The target was the DUF3253 domain-containing protein from Aquiflexum gelatinilyticum.

Target sequence: MANFPDSENPNILTLAIMEMCRVRKGEEFRPEDVVKWLFPESWEYFVEDVHAAMDDLQKKGKIEVLENGEPVCSEGFANADLRIRSKS

Starting antibody Fv, numbered sequentially along each chain: VH: DVQLKQSGPGLVQPSQSLSITCTVSGFSVTYDSDHWVRQSPGKGLEWLGVIDYLGDTAYNAAFISRLTISKDNSKSQVFFKMNSLQANDTGIYYCGRSIFGIAISYWGQGTSVTVSS VL: DIQMTQTTSSLSASLGDRVTISCRASQDIDKNLNWYQQKPDGTVKLLIYYTDNLQSGVPSRFSGSGSGTDYSLTISNLEQEDIATYFCQQSYSSPYTFGGGTKLEIK

Modelled complex:
Amino acid sequence: MANFPDSENPNILTLAIMEMCRVRKGEEFRPEDVVKWLFPESWEYFVEDVHAAMDDLQKKGKIEVLENGEPVCSEGFANADLRIRSKS
Amino acid sequence: DVQLKQSGPGLVQPSQSLSITCTVSGFSVTYDSDHWVRQSPGKGLEWLGVIDYLGDTAYNAAFISRLTISKDNSKSQVFFKMNSLQANDTGIYYCGRSIFGIAISYWGQGTSVTVSS
Amino acid sequence: DIQMTQTTSSLSASLGDRVTISCRASQDIDKNLNWYQQKPDGTVKLLIYYTDNLQSGVPSRFSGSGSGTDYSLTISNLEQEDIATYFCQQSYSSPYTFGGGTKLEIK
Repeated sequence: MANFPDSENPNILTLAIMEMCRVRKGEEFRPEDVVKWLFPESWEYFVEDVHAAMDDLQKKGKIEVLENGEPVCSEGFANADLRIRSKS
Repeated sequence: DVQLKQSGPGLVQPSQSLSITCTVSGFSVTYDSDHWVRQSPGKGLEWLGVIDYLGDTAYNAAFISRLTISKDNSKSQVFFKMNSLQANDTGIYYCGRSIFGIAISYWGQGTSVTVSS
Repeated sequence: DIQMTQTTSSLSASLGDRVTISCRASQDIDKNLNWYQQKPDGTVKLLIYYTDNLQSGVPSRFSGSGSGTDYSLTISNLEQEDIATYFCQQSYSSPYTFGGGTKLEIK
């Protein structure tokens, strides 16, 4: 599992989630779509990392996370089929 | 402010190898991917392959048997090597950098390659 | 492989004109469509990514549209510097194929 630097600069996964929000203009997308976008050959290695970045952004109030079209709390995310949408 | 500078030979003999180095300078996000694209009279622009920051590659299947893309992050260099060149490999070879996804945001100046018959 | 078709290989227009260049994919590419400009000296730059997102530094007279299999690049108020060949590229699946290009000339 790859580790990305943090603290002083946002990691690439955080930046990529926010950019996909901008590019998709309010359309929802899966966290896996982000890593497929960045690392199409190796995306599977980053699935846990992008879910962690998603969870962090949600806790900071930067994005919405949806399950079956409904907003959910980030606590206890498991193997759910989750979607990301920008906050308007 | 990102610049890609290419070096390599302009004339190649049939069945020889082509090597091009792409040196990247200027400010950039540290997790970029680097692509190679060629332009030929018979086939226009062809995407050849990509290498990400971690060194993982994807290749156009038509070239995978004879193409190797590699990089040296400490020197900000990306390397292109293609074996067994033939006349129809004549063209202009570009390196390029994408920041997010596949869209190639920055392009090298191109390397004109002629394979004499 | 996904085939990208630009049926117009060459186009002539006058300064100040509005020009539309078409690009069609052999399958739905879900807006994963980029546009590039190649100047006569061989210089290439990205104009538009993901159908309609303008790359930084590109004049606002360039715009993109489309969905599914059909996409366009529009140049309004054509200027002399717009003499170039324009290529679309799908970024949906590898290999990330290009259209054949549309050469724009100003008469």

Every structure and binding outcome described here was a computed prediction, not a measurement.

Heavy-chain Ala58Arg, in CDR-H2, brought no appreciable change in predicted binding. Alanine had rested against target Glu41, and arginine kept that contact while adding a salt bridge to the same residue. The cost of desolvating the charges and ordering a long side chain may have cancelled the attraction. The starting design remained the parent sequence, the best so far and the basis for the next mutant.

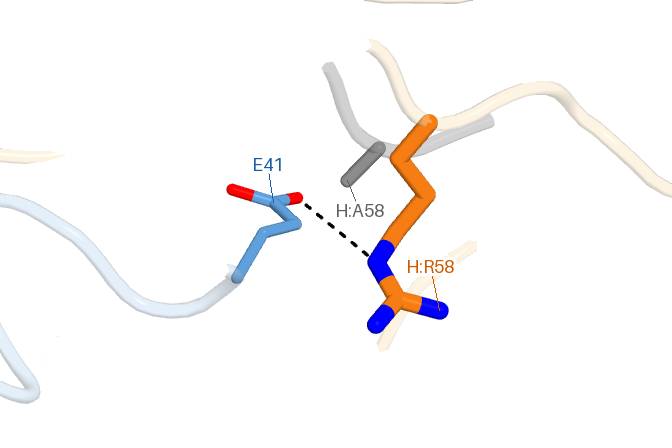
Heavy-chain Ala58Arg beside target Glu41, with the old side chain in gray, the new one in orange and the target residue in blue. Throughout, dashed lines are the polar contacts of just the one model drawn; the text follows the consensus of the predictions, so the two can differ.

Carrying heavy-chain Phe100Val, the binder formed a weaker predicted interaction than the parent sequence did. This CDR-H3 phenylalanine had lain against a largely hydrophobic helical patch made of target Ile12, Leu15, Ala16, Glu19, Trp37 and Leu38. The mutant could not be placed reliably on the target, but valine was probably too short to cover that surface. Phenylalanine stayed.

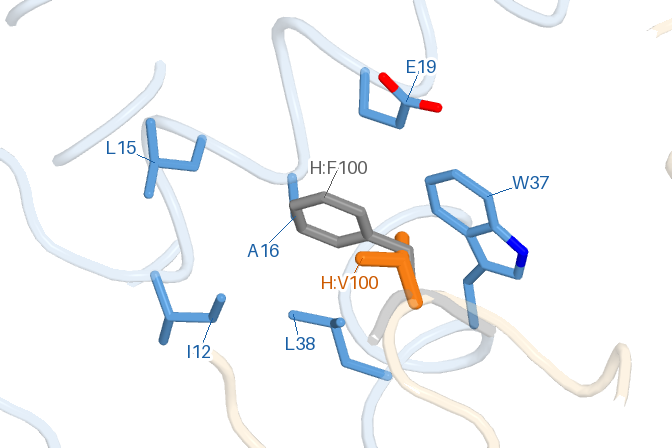
Heavy-chain Phe100Val among target Ile12, Leu15, Ala16, Glu19, Trp37 and Leu38.

The modelled grip of the heavy-chain Ala58Leu mutant on the target tightened. Where alanine had reached only target Glu41, leucine also met Pro40 in the same loop, suggesting that a nonpolar side chain profited from covering the proline ring. Elsewhere, heavy-chain Tyr31 gained a hydrogen bond to the backbone of target Pro10. This mutant became the parent sequence.

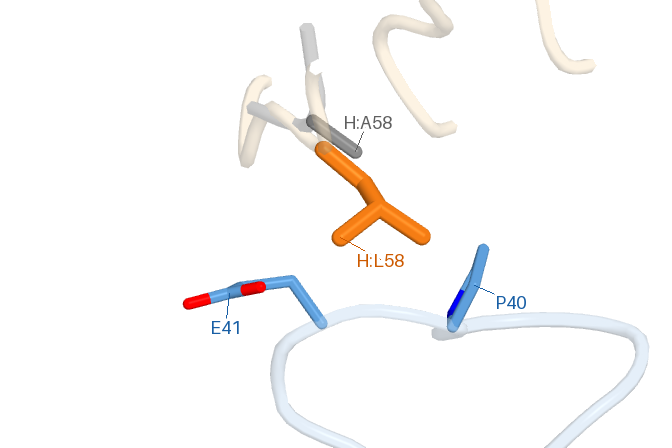
Heavy-chain Ala58Leu beside target Pro40 and Glu41.

On the light-chain Asn53Tyr replacement, in CDR-L2, predicted binding went down sharply. Asparagine had leaned on target Val23, at the end of a helix, and hydrogen-bonded to its backbone. No dependable bound structure emerged for the mutant, so crowding by the aromatic ring was only a plausible explanation. The replacement was dropped.

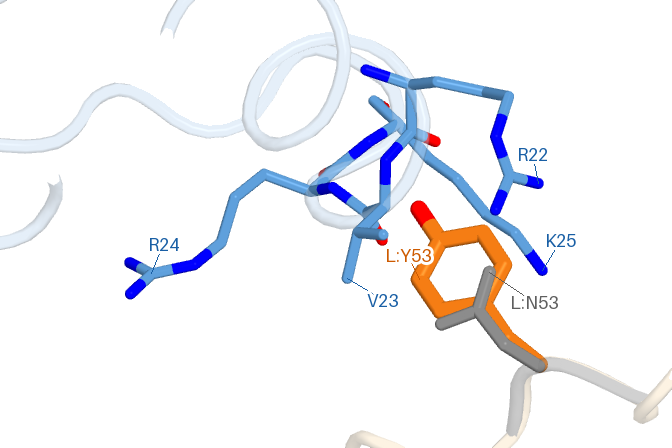
Light-chain Asn53Tyr, laid onto the pose of the parent sequence, near target Arg22, Val23, Arg24 and Lys25.

With light-chain Asn53Gln in place, computed binding was far weaker than for the parent sequence. Glutamine offered the same amide as asparagine, one methylene farther out. Its contacts were uncertain because the mutant had no trustworthy pose, but the loss suggested that the hydrogen bond to the target Val23 backbone required a precise reach. Asparagine was retained.

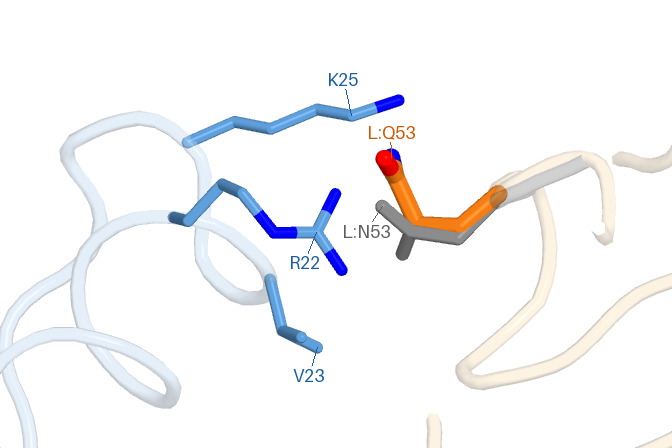
Light-chain Asn53Gln, superimposed on the pose of the parent sequence, near target Arg22, Val23 and Lys25.

The heavy-chain Ser33Ile mutant was predicted to associate with the target more readily than the parent sequence. In CDR-H1, serine had only grazed target Leu38, whereas isoleucine settled against Leu38 and Pro40, and heavy-chain Val50 now met that proline too. The added nonpolar contact apparently outweighed two lost backbone hydrogen bonds, from heavy-chain Tyr31 to target Pro10 and from light-chain Asp52 to target Lys25. The replacement was carried forward.

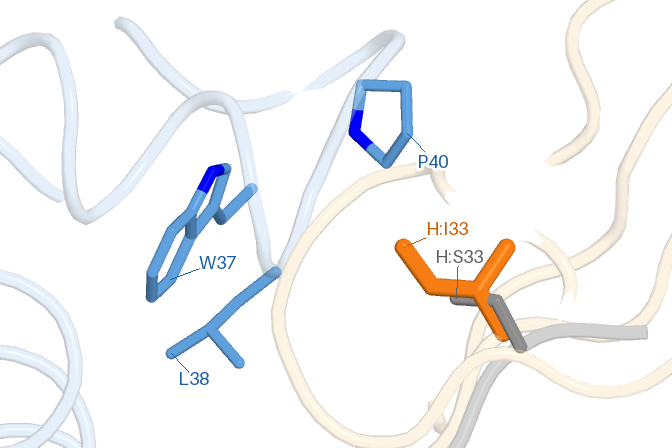
Heavy-chain Ser33Ile with target Trp37, Leu38 and Pro40.

Heavy-chain Tyr53Leu gave a better predicted binder. This CDR-H2 position changed partners: tyrosine had touched target Phe4, near the amino terminus, while leucine lay against target Phe39. Leucine may have helped by extending the hydrophobic contact already formed around neighbouring target Pro40. It joined heavy-chain Ile33 and Leu58 in the parent sequence.

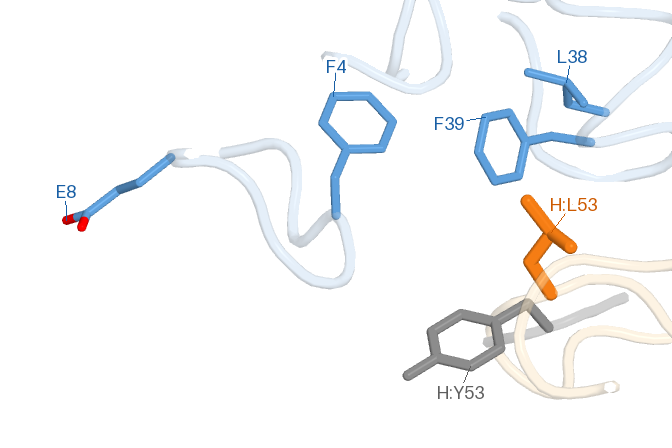
Heavy-chain Tyr53Leu with target Phe4, Glu8, Leu38 and Phe39.

Carrying heavy-chain Gly101Ser, the binder formed a modelled interaction that roughly matched that of the parent sequence. Glycine and serine alike only brushed target Trp37 from CDR-H3, so the small hydroxyl side chain seemed to be tolerated without finding a useful partner. Glycine was kept.

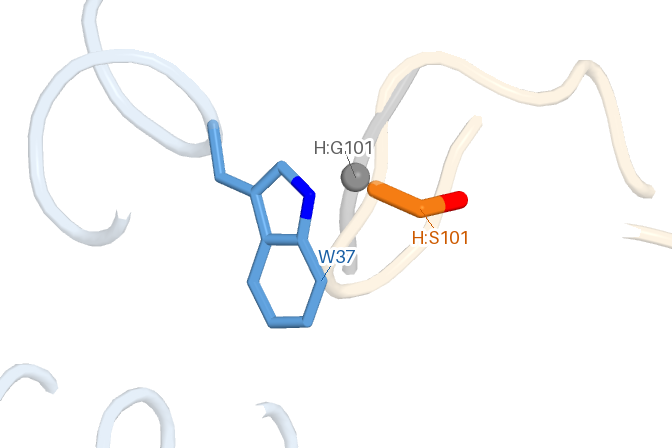
Heavy-chain Gly101Ser beside target Trp37.

The predicted grip of the heavy-chain Ile99Val mutant neither tightened nor loosened. Neither side chain made lasting contact with the target from this CDR-H3 position, which probably explained why removing one carbon mattered little. Light-chain Lys31 gained a contact with target Glu27 without evident benefit, and the parent sequence stood.

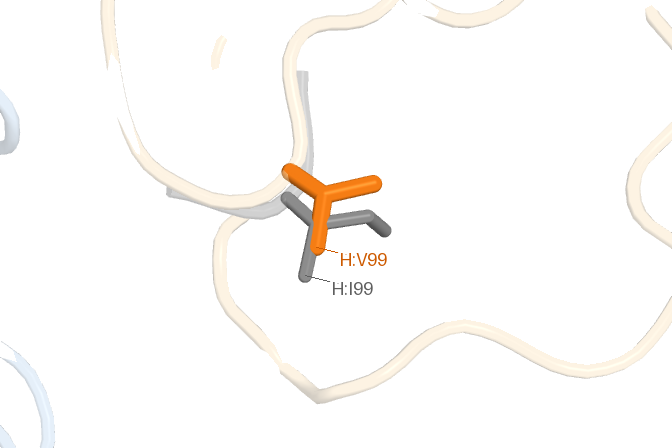
Heavy-chain Ile99Val, with no target residue near enough to be drawn.

After the light-chain Asn53Asp replacement, computed binding went down. Aspartate formed a salt bridge with target Lys25 but gave up both the packing and the backbone hydrogen bond at target Val23. Although similar in size to asparagine, it lacked the amide hydrogen-bond donor, and the new charge pair apparently could not compensate. The mutant was set aside.

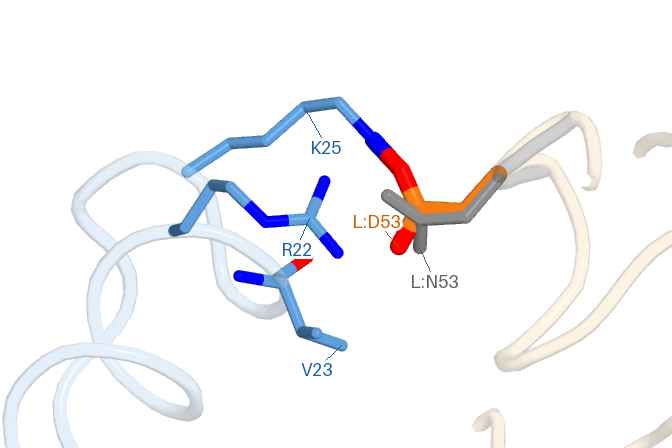
Light-chain Asn53Asp near target Arg22, Val23 and Lys25.

With heavy-chain Phe100Ala in place, binding was expected to be weaker than for the parent sequence. Of the broad patch that phenylalanine had covered, alanine reached only target Glu19. Heavy-chain Leu53 picked up target Ile12, but this seemed too little to replace the ring's hydrophobic contacts. The parent sequence was unchanged.

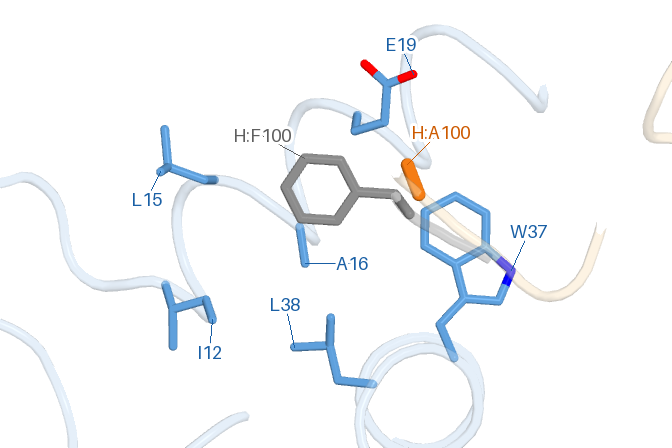
Heavy-chain Phe100Ala among target Ile12, Leu15, Ala16, Glu19, Trp37 and Leu38.

The light-chain Tyr49Trp mutant was predicted to associate far less readily than the parent sequence. Although a framework residue, the tyrosine had hydrogen-bonded to target Arg22 and pressed against target Val23. The mutant yielded no convincing bound arrangement, leaving the missing hydroxyl and the wider ring as possible causes. Tyrosine stayed.

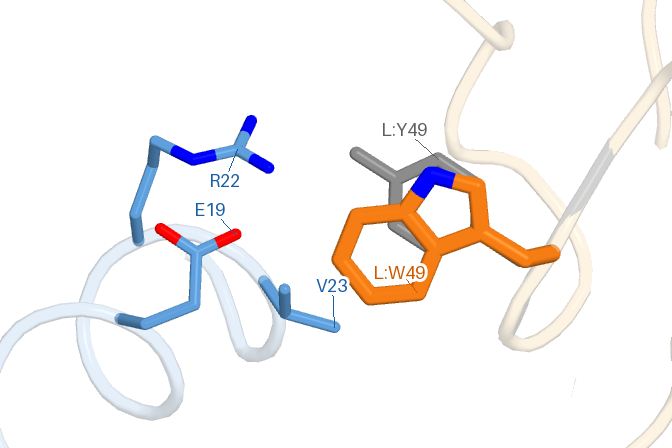
Light-chain Tyr49Trp, laid onto the pose of the parent sequence, near target Glu19, Arg22 and Val23.

Heavy-chain Leu58Ser gave a worse predicted binder. Serine made a hydrogen bond to target Glu41 but surrendered leucine's packing against target Pro40 and Glu41. A polar bond competing with water was probably a poor exchange for that buried surface, and leucine was retained.

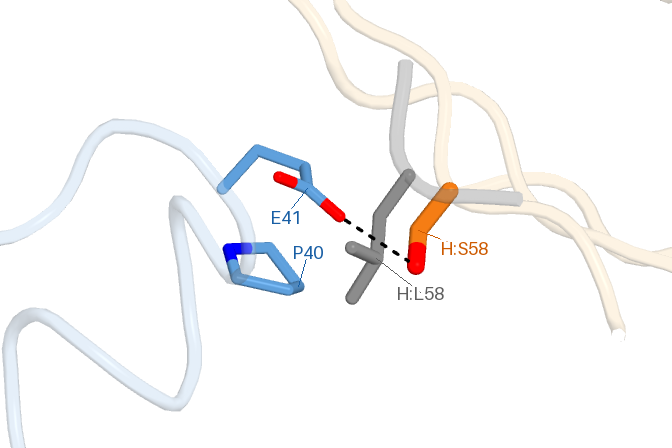
Heavy-chain Leu58Ser beside target Pro40 and Glu41.

Carrying heavy-chain Phe100Trp, the binder formed a computed interaction about as strong as that of the parent sequence. Tryptophan lost target Ile12 but still covered Leu15, Ala16, Glu19, Trp37 and Leu38. Taken with valine and alanine, this suggested that the patch needed a large side chain and accepted either aromatic ring. With nothing gained, phenylalanine remained.

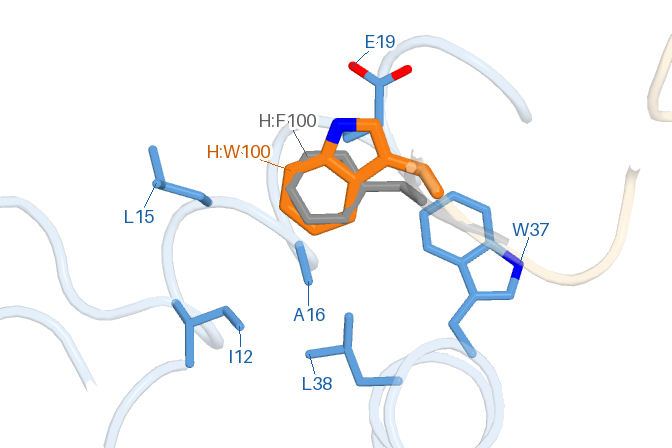
Heavy-chain Phe100Trp among target Ile12, Leu15, Ala16, Glu19, Trp37 and Leu38.

The modelled grip of the light-chain Asn53Arg mutant loosened greatly. Arginine lay against target Val23 and Lys25, but it lost the backbone hydrogen bond and brought a positive charge close to target Arg22 and Lys25. Repulsion probably compounded the poor fit inferred for the other long side chains here. The replacement was discarded.

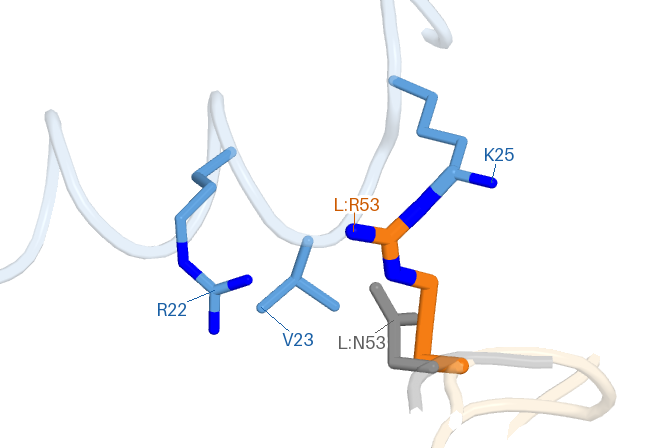
Light-chain Asn53Arg near target Arg22, Val23 and Lys25.

On the heavy-chain Asp52Thr replacement, predicted binding fell steeply. This CDR-H2 aspartate had rested on target Phe39, whereas threonine found no stable partner on the target. Heavy-chain Val50 also lost target Pro40, although heavy-chain Ile33 gained contact with target Leu38. The branched threonine may have disturbed the shape of CDR-H2, but the contacts alone did not explain so large a loss. Aspartate was kept.

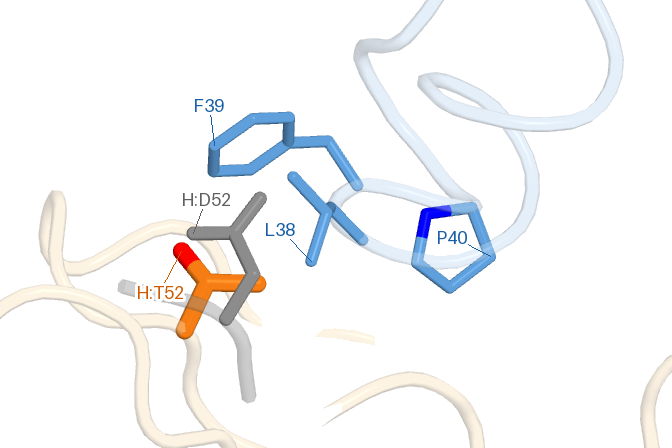
Heavy-chain Asp52Thr with target Leu38, Phe39 and Pro40.

With heavy-chain Leu58Arg in place, computed binding was far weaker than for the parent sequence. Arginine again formed a salt bridge with target Glu41, and light-chain Asp52 regained a backbone hydrogen bond to target Lys25. However, leucine's packing on target Pro40 and Glu41 disappeared, as did the contact of heavy-chain Val50 with that proline. Arginine had earlier matched alanine, presumably because there had been no proline contact to lose. Leucine stayed.

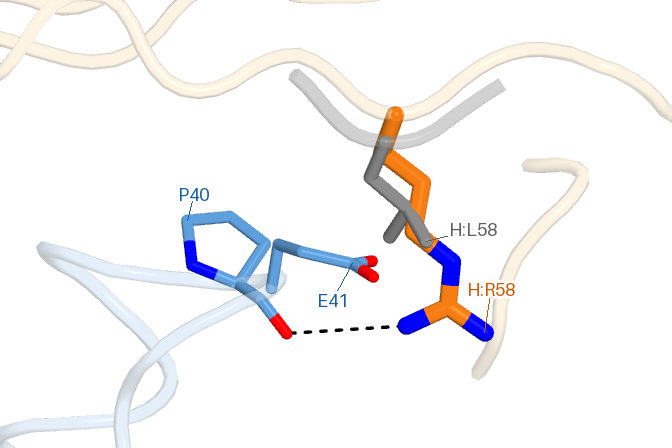
Heavy-chain Leu58Arg beside target Pro40 and Glu41.

The best design overall carried heavy-chain Ser33Ile/Tyr53Leu/Ala58Leu. It was predicted to bind far better than the starting design, with moderate confidence in the modelled interface.

Final sequence: VH: DVQLKQSGPGLVQPSQSLSITCTVSGFSVTYDIDHWVRQSPGKGLEWLGVIDLLGDTLYNAAFISRLTISKDNSKSQVFFKMNSLQANDTGIYYCGRSIFGIAISYWGQGTSVTVSS VL: DIQMTQTTSSLSASLGDRVTISCRASQDIDKNLNWYQQKPDGTVKLLIYYTDNLQSGVPSRFSGSGSGTDYSLTISNLEQEDIATYFCQQSYSSPYTFGGGTKLEIK

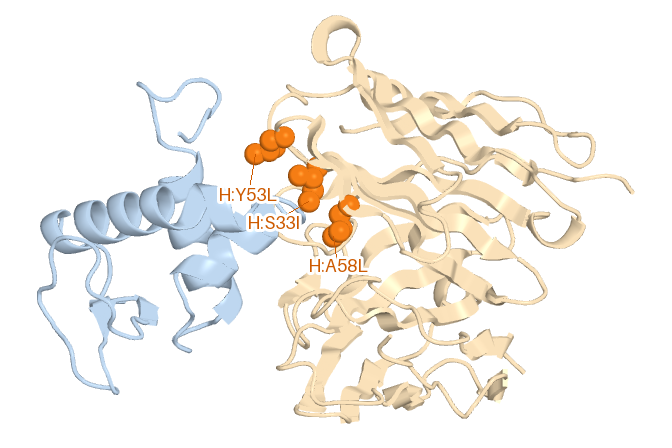
The whole final complex, with the target in pale blue, the binder in pale orange and the heavy-chain Ser33Ile/Tyr53Leu/Ala58Leu side chains as orange spheres.

The predictions favored a binder that covered the target loop at Phe39, Pro40 and Glu41 with aliphatic side chains, namely heavy-chain Ile33, Leu53 and Leu58, while keeping aspartate at heavy-chain position 52. Heavy-chain Val50 and Leu54 added nonpolar contacts there and heavy-chain Asp56 hydrogen-bonded to target Ser42, although these were never varied. On the target's hydrophobic helical patch, the preference was for a large aromatic residue, phenylalanine or tryptophan, at heavy-chain position 100.

Around target Arg22 and Val23, the predictions favored the closely fitted hydrogen bonds of light-chain Tyr49 and Asn53. Light-chain Lys31, Tyr50 and Asp52, also never varied, supplied nearby polar contacts to target Glu27 or Lys25. The predictions argued against shrinking heavy-chain Phe100, enlarging light-chain Tyr49, lengthening or charging light-chain Asn53, and giving up packing on target Pro40 for a salt bridge or hydrogen bond to target Glu41.